Scientist: The target is a CENP-V/GFA domain-containing protein from Agaricomycotina: MPHQGSCLCGQTKITIASDQQQQLICHCLDCRQTSGSAFATNAIVLQKDVTITGPIKTYESKAATGNIVTRVFCGICGSAISHKSAYFGDKQAVQTGNFADFAKIPFLAEIFIKDRWTGLAPIEGAAQVQANP

The starting design is an 85-residue minibinder: SSELSEEERDGLHGYALINFGANEPAINASDAAVRRHVDRIFQSEEFRKLAREIVGEGVSEKDFEQKLELAKEEVLRIIRMNKKQ

Predicted starting complex, target first:
Amino acid sequence: MPHQGSCLCGQTKITIASDQQQQLICHCLDCRQTSGSAFATNAIVLQKDVTITGPIKTYESKAATGNIVTRVFCGICGSAISHKSAYFGDKQAVQTGNFADFAKIPFLAEIFIKDRWTGLAPIEGAAQVQANP
Amino acid sequence: SSELSEEERDGLHGYALINFGANEPAINASDAAVRRHVDRIFQSEEFRKLAREIVGEGVSEKDFEQKLELAKEEVLRIIRMNKKQ
Repeated sequence: MPHQGSCLCGQTKITIASDQQQQLICHCLDCRQTSGSAFATNAIVLQKDVTITGPIKTYESKAATGNIVTRVFCGICGSAISHKSAYFGDKQAVQTGNFADFAKIPFLAEIFIKDRWTGLAPIEGAAQVQANP
Repeated sequence: SSELSEEERDGLHGYALINFGANEPAINASDAAVRRHVDRIFQSEEFRKLAREIVGEGVSEKDFEQKLELAKEEVLRIIRMNKKQ
């Protein structure tokens, strides 16, 4: 089933046209800083299946691997929307916190667990990946 | 014919799980469908190029293939466990 999401102010809308059955947790600093949280939750989605409309802006940074990461956010309210880089190829990481129906979707993995805050326990059943390549 | 190092495990598992999550086949698909999907990931040129970079140039083709098989079976085990959440 397609997924519908929106930013905090409602002006940026996101549609995922494919049925997503899992999501990921990323503990890395960039994900923490862009989400304003101890971690981000992401769905890895084919770019052809993602539609983003509204007043978006982007920010580019360089990953440790040298890849340029483009992060998309609402230019009005700052909600983090997605990010992509050469590593993702024809896919992108979509921030699932903007979608109410992701509350029921399980976590397949946690990545960058080397950066997990000590007050958080591993998610039961999720793969534990030390760092993302 | 060795075990996977922590770095090899981390890199191979991470990539495979991220790419499994991007695909249409549901995690609740049959075990055969899941294996077929994971096989396609491990057989892809994109994955194998990355895997060679992770494992290193000094590893023989035989040992390389064995490492990929070990990683694949562990990924399949992880996915099966996740289906039960």

Where do they meet?

Colleague: The site spans target strands carrying I44, K91 and V129, a helix carrying Y87, and loops around Q22, L108 and G125. Binder helix 1 supplies most of the interface, while helix 4 lies against target L108, G125 and A127. All structures and binding effects here are model predictions, not experimental findings.

Scientist: What happens with N19E and A22Q in helix 1?

Colleague: The pair underperforms the start in silico. Binder N19 originally hydrogen-bonds to target K91, and A22 rests against target I44 and K91. The variant has no reliable pose. Glutamate might seem a natural partner for lysine, but glutamine may crowd alanine's space, and either mutation could be responsible.

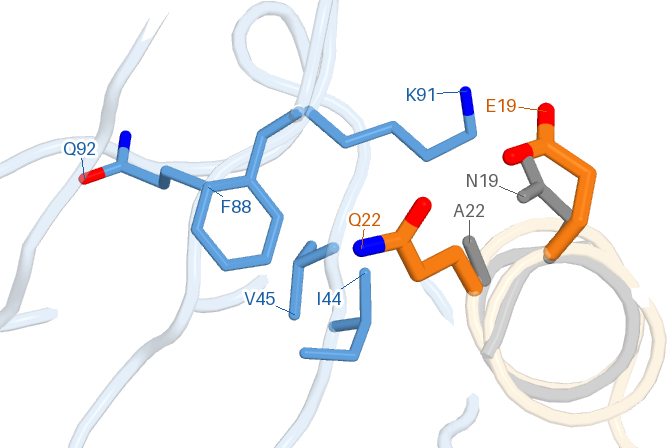
N19E and A22Q overlaid on the earlier pose near target I44 and K91, with old side chains gray, new ones orange and target residues blue. Throughout, dashed lines are the polar contacts of just the one model drawn; the text counts only contacts that most of the models share.

Scientist: And A26V, in a binder loop?

Colleague: It is predicted to be harmless, with no gain. Both side chains only graze target Q21, so the extra methyl groups apparently have little to cover. The start remains the working design.

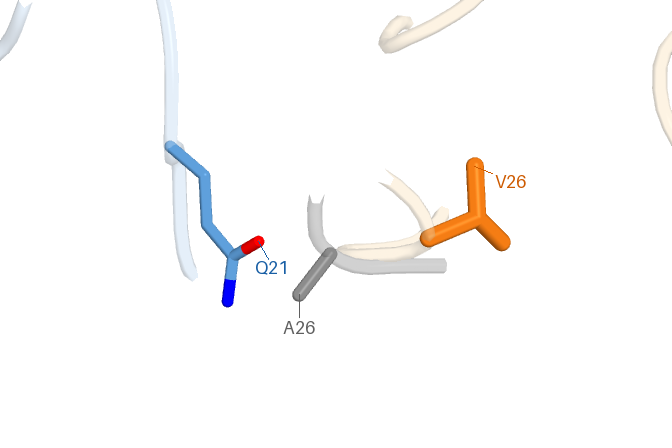
A26V beside target Q21.

Scientist: What about N82F in helix 4?

Colleague: It outperforms the start in silico and becomes the working design. Asparagine hydrogen-bonds to the backbone of target F107 and G125 and touches L108. Phenylalanine gives up those bonds to lie against target Q22, P106, F107 and L108, suggesting that burying a ring is worth more here. Elsewhere, binder I27 meets target Q22 and binder N28 hydrogen-bonds to target Q21, while binder Q85 eases away from target G125.

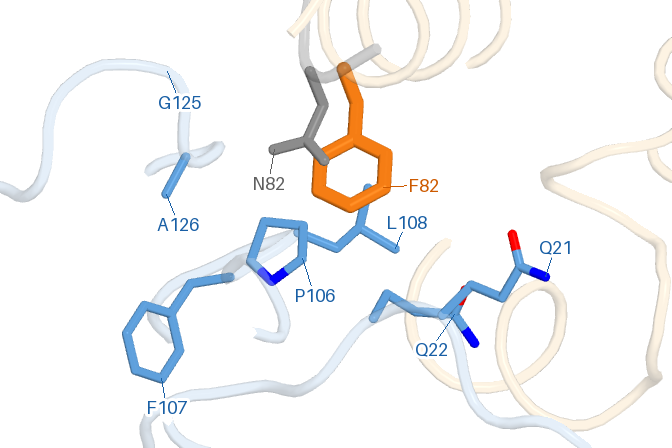
N82F among target Q22, P106, F107 and L108.

Scientist: How do D10E in helix 1 and E24A in the following loop fare?

Colleague: They make no real difference in silico and are not kept. Binder D10 touches target V129 and Q130 and hydrogen-bonds to the backbone of Q130 and A131. Glutamate retains only the packing against Q130, so those bonds may be dispensable. Binder position 24 skims the target either way, and the new contacts of binder I27 and N28 disappear.

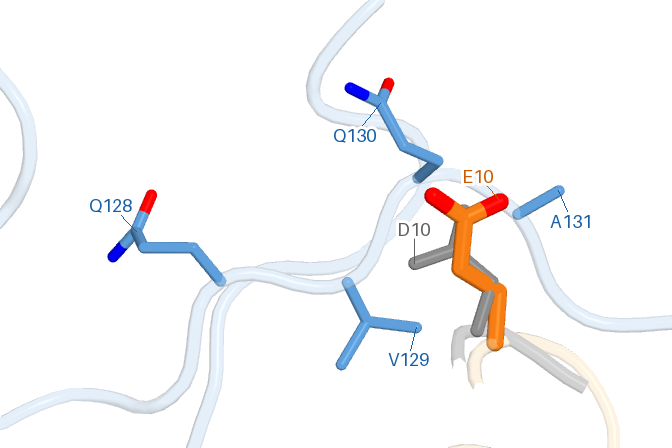
D10E near target V129, Q130 and A131.

Scientist: Suppose helix 4 takes I78V and F82I.

Colleague: That is predicted to be harmful, so the working design stands. Binder I78 leans on target A127 and F82 covers the patch around target F107, but the variant cannot be placed with confidence. Both side chains shrink, which may loosen the packing at either position.

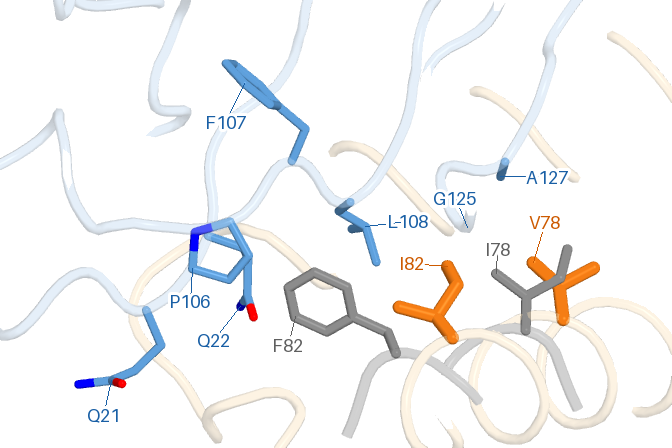
I78V and F82I near target F107, L108 and A127.

Scientist: And F82M alone?

Colleague: It underperforms in silico, and F82 stays. No dependable pose shows whether methionine reaches the ring's partners, target Q22 and P106 through L108. Since methionine is also hydrophobic, the patch seems to favor a flat, rigid ring specifically.

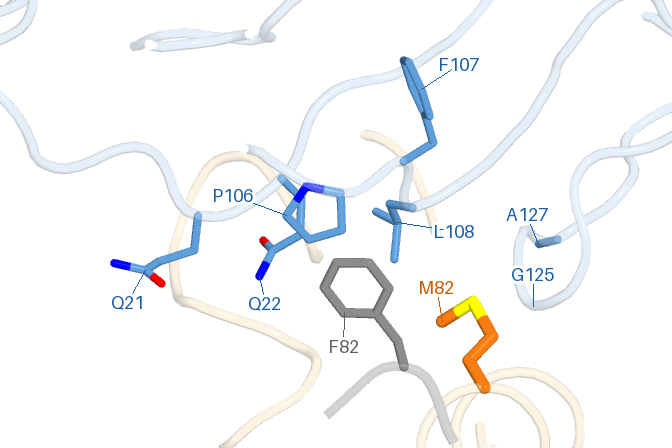
F82M near target Q22, P106, F107 and L108.

Scientist: What of D10N with Q85I, at the binder's tail?

Colleague: This design underperforms badly in silico and is dropped. Beforehand, binder D10 bonds to the target backbone and Q85 just brushes target E124 and G125; afterward, the placement is uncertain. Since glutamate is tolerated at position 10, losing the negative charge may matter, though Q85I could contribute.

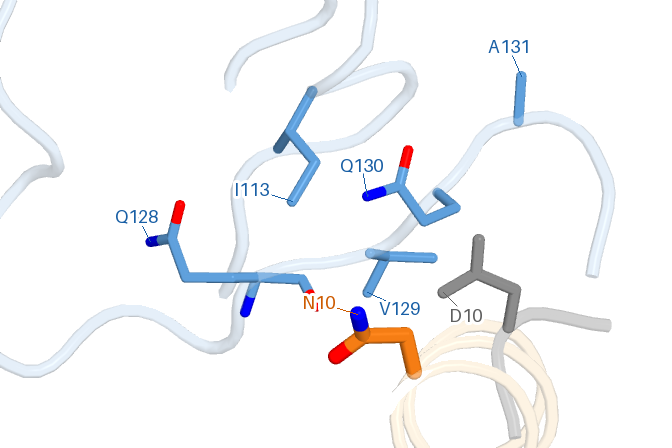
D10N near target V129, Q130 and A131.

Scientist: How does I18K in helix 1 do?

Colleague: It is predicted to be very harmful, so isoleucine stays. Binder I18 nestles among target L24, I44, Y87 and I111, and the lysine variant finds no convincing pose. The likely cost is stripping water from a charge to put it in a hydrophobic hollow.

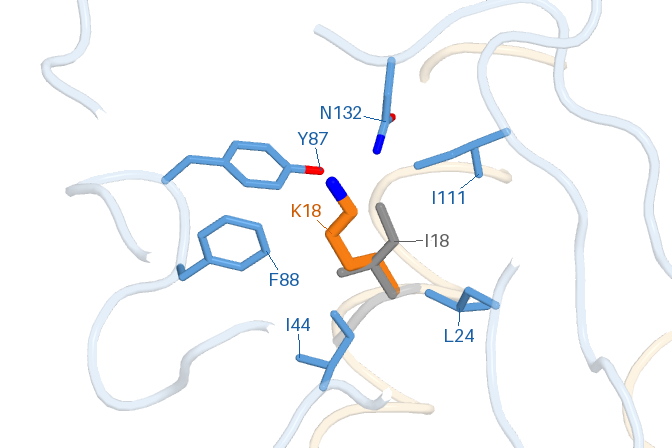
I18K overlaid on the earlier pose among target L24, I44, Y87 and I111.

Scientist: And D10Y with L17A, in the same helix?

Colleague: They underperform by a wide margin in silico and are set aside. Binder D10 normally meets target V129 through A131, and L17 meets target L108; the new contacts are unresolved. Tyrosine trades charge for bulk while alanine removes hydrophobic surface, and either could hurt.

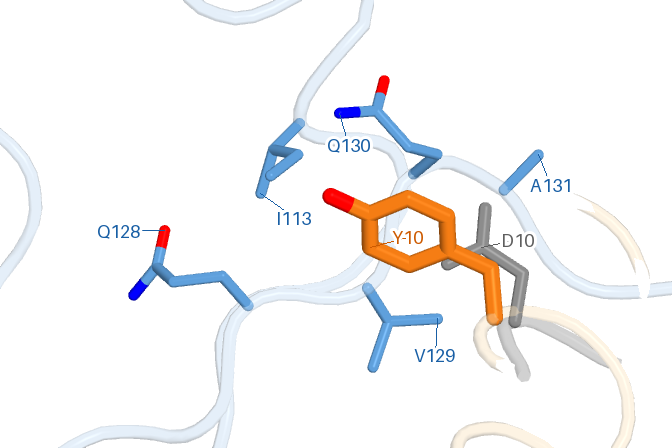
D10Y overlaid on the earlier pose near target V129, Q130 and A131.

Scientist: What do G21M in helix 1 and E24P do?

Colleague: Together they are predicted to be helpful, and both join the working design. Glycine, lacking a side chain, hardly reaches the target, whereas methionine settles against target Q22, Q23, L24, I44 and L108. Position 24 remains peripheral, grazing target Q22 instead of S18 and D19. Filling empty space is a plausible explanation, but proline may also stiffen the loop. Binder E46 gains a salt bridge to target K91, and binder L50 meets target Y87. Binder I27 shifts from target Q22 to Q21, which binder N28 releases.

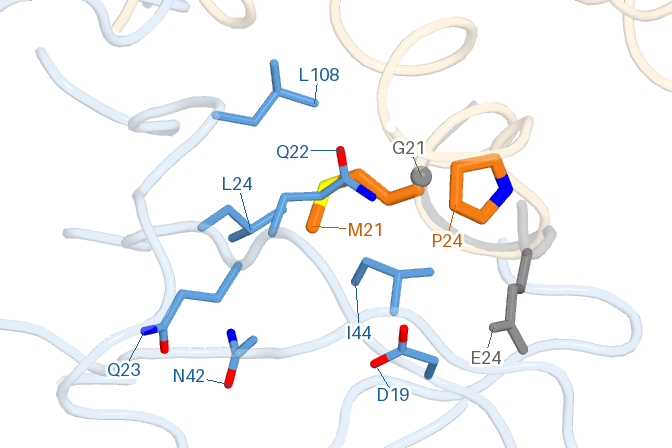
G21M and E24P near target Q22, L24, I44 and L108.

Scientist: What about I18W with F82L?

Colleague: The combination is predicted to be strongly harmful and is not kept. Binder I18 now touches target I44, Y87 and K91, with F82 on its usual patch, but the variant has no trustworthy pose. Tryptophan may be too large for its space, and leucine may cover less than the ring.

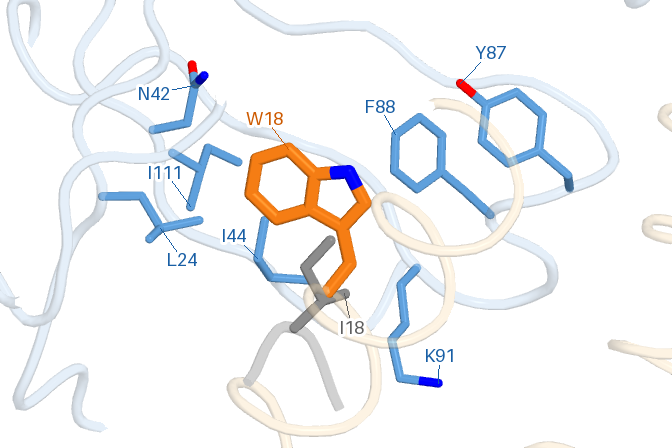
I18W among target I44, Y87, F88 and K91.

Scientist: And Y15F in helix 1 with K84R in helix 4?

Colleague: They come out about level in silico, leaving the working design unchanged. Either ring at binder position 15 rests on target Y87, so the hydroxyl appears unnecessary. Neither lysine nor arginine at 84 makes lasting contact.

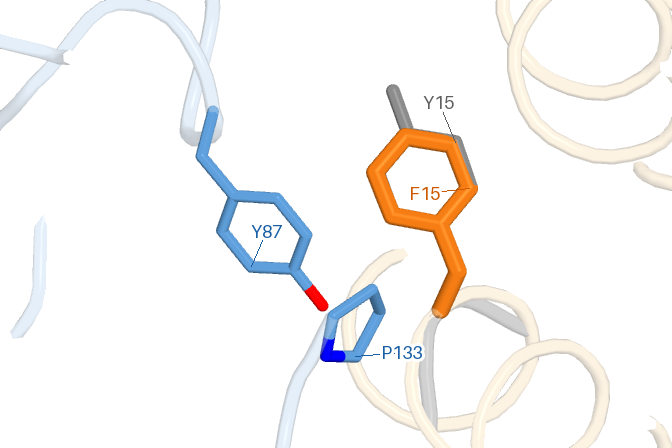
Y15F beside target Y87 and P133.

Scientist: How about E57D, in a binder loop?

Colleague: It is predicted to be harmless but no improvement, and is not carried forward. Neither acid engages the target steadily, and the charge is conserved. Binder Q85 loses packing against target G125 without evident cost.

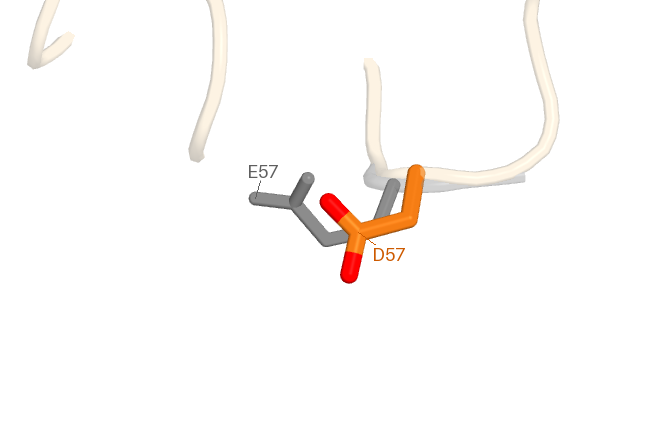
E57D, with no target residue close enough to draw.

Scientist: What happens with L17W and F82L?

Colleague: That design underperforms severely in silico and is discarded. Binder L17 and F82 both touch target L108, and their replacements cannot be located reliably. Tryptophan might crowd that area, but F82L also appears in the I18W design and could account for much of both losses.

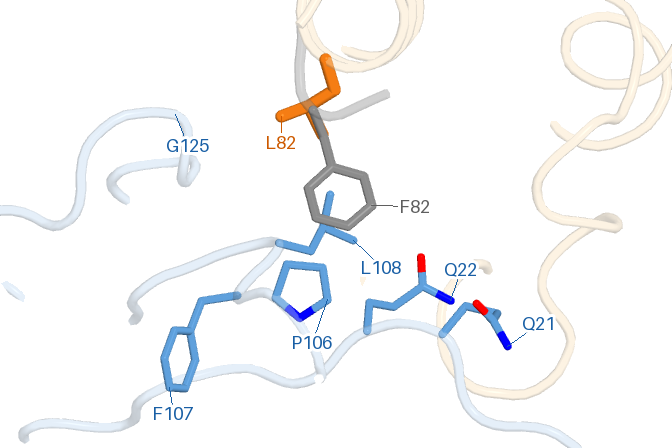
F82L overlaid on the earlier pose near target Q22, P106, F107 and L108.

Scientist: And G14L in helix 1 with M81N in helix 4?

Colleague: This pair greatly outperforms the working design in silico, and both are kept. Binder G14 only skirts target Y87, V129 and P133, while leucine fits against Y87, I111 and A131. It probably fills a hydrophobic gap, and it favors a helix more than glycine does. Position 81 has no persistent contact before or after, though its contribution cannot be separated. The gain comes despite binder N19 losing its bond to target K91 and binder A22 leaving target I44.

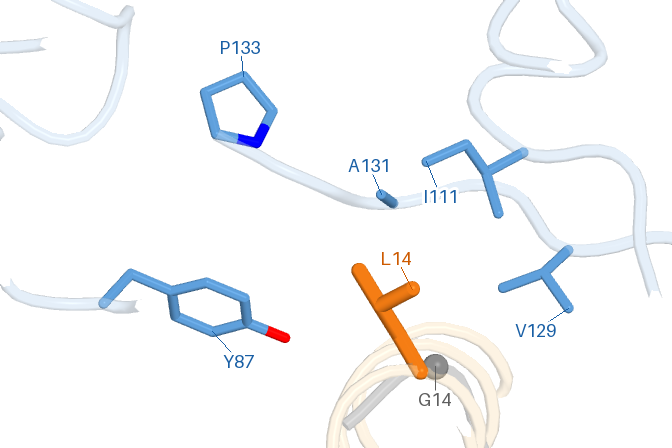
G14L among target Y87, I111, V129 and A131.

Scientist: What does H13V do, next door?

Colleague: It is predicted to be helpful and enters the working design. Histidine has no stable target contact and valine merely brushes target V129. Binder N19 regains its bond to target K91, while binder L17 loosens from target L108. These contacts do not clearly explain the gain.

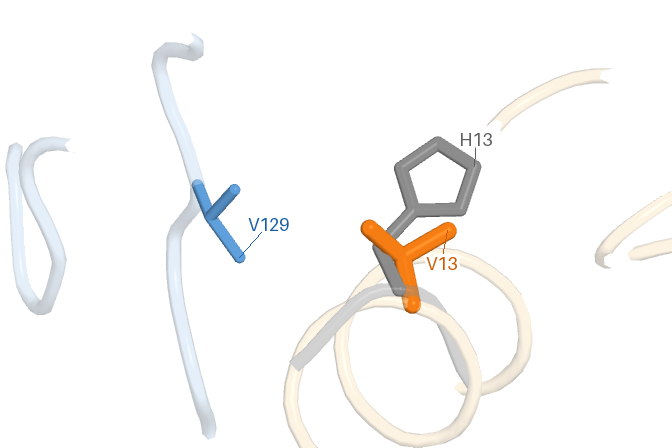
H13V beside target V129.

Scientist: And V13L with A22S?

Colleague: They underperform in silico, so neither stays. Leucine loses valine's faint touch on target V129, although binder L17 returns to target L108. Serine meets target I44, L46 and K91, just as alanine does in the working design. Its hydroxyl may suit that largely nonpolar spot poorly, but either mutation could carry the cost.

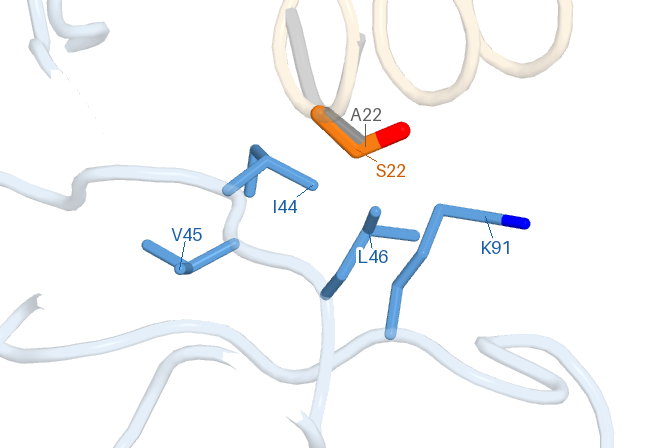
A22S near target I44, L46 and K91.

Scientist: How does L17F fare?

Colleague: It is predicted to be harmful, and leucine remains. Binder L17 lightly touches target L108 and A109, whereas phenylalanine presses on both and on A127. Binder P24 and P25 gain contacts with target Q21, and binder Q85 bonds to the backbone of target G125, but binder N19 loses its bond to target K91. The ring may shift the helix unfavorably; added contacts alone do not make a better design.

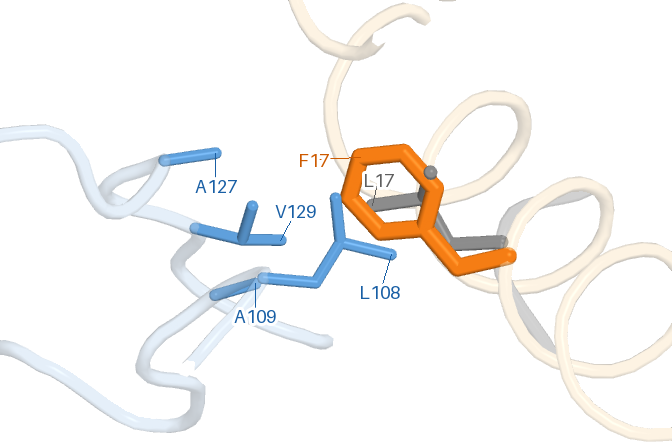
L17F near target L108, A109 and A127.

Scientist: Which design comes out best overall?

Colleague: The one carrying H13V, G14L, G21M, E24P, M81N and N82F. It far outperforms the start in silico and has a confidently predicted interface: SSELSEEERDGLVLYALINFMANPPAINASDAAVRRHVDRIFQSEEFRKLAREIVGEGVSEKDFEQKLELAKEEVLRIIRNFKKQ

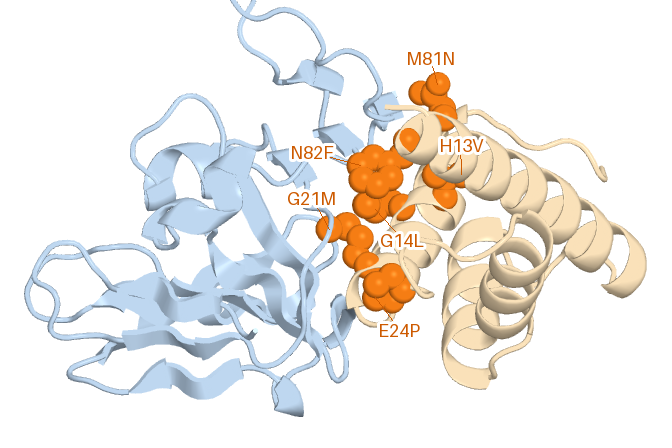
The final complex, with the target pale blue, the binder pale orange and side chains that differ from the start as orange spheres.

Scientist: So what does this target want from a binder?

Colleague: The predictions favor a hydrophobic face on helix 1, with binder L14 against target I111 and A131, I18 against target I44, Y87 and F88, and M21 reaching target L24, I44 and L108. Both glycine replacements arrive with a second mutation, so their individual benefit is inferred. On helix 4, binder position 82 does best as phenylalanine, covering target Q22 and P106 through L108, with I78 resting on target A127.

Around that core, the predictions support an acid at binder position 10, valine at 13, an aromatic ring at 15, and asparagine at 19 and a small alanine at 22 beside target K91. They disfavor lysine at 18, phenylalanine at 17 and methionine at 82. Paired mutations also suggest avoiding branched aliphatic residues at 82, tryptophan at 17 or 18, polar residues at 22 and loss of the charge at 10.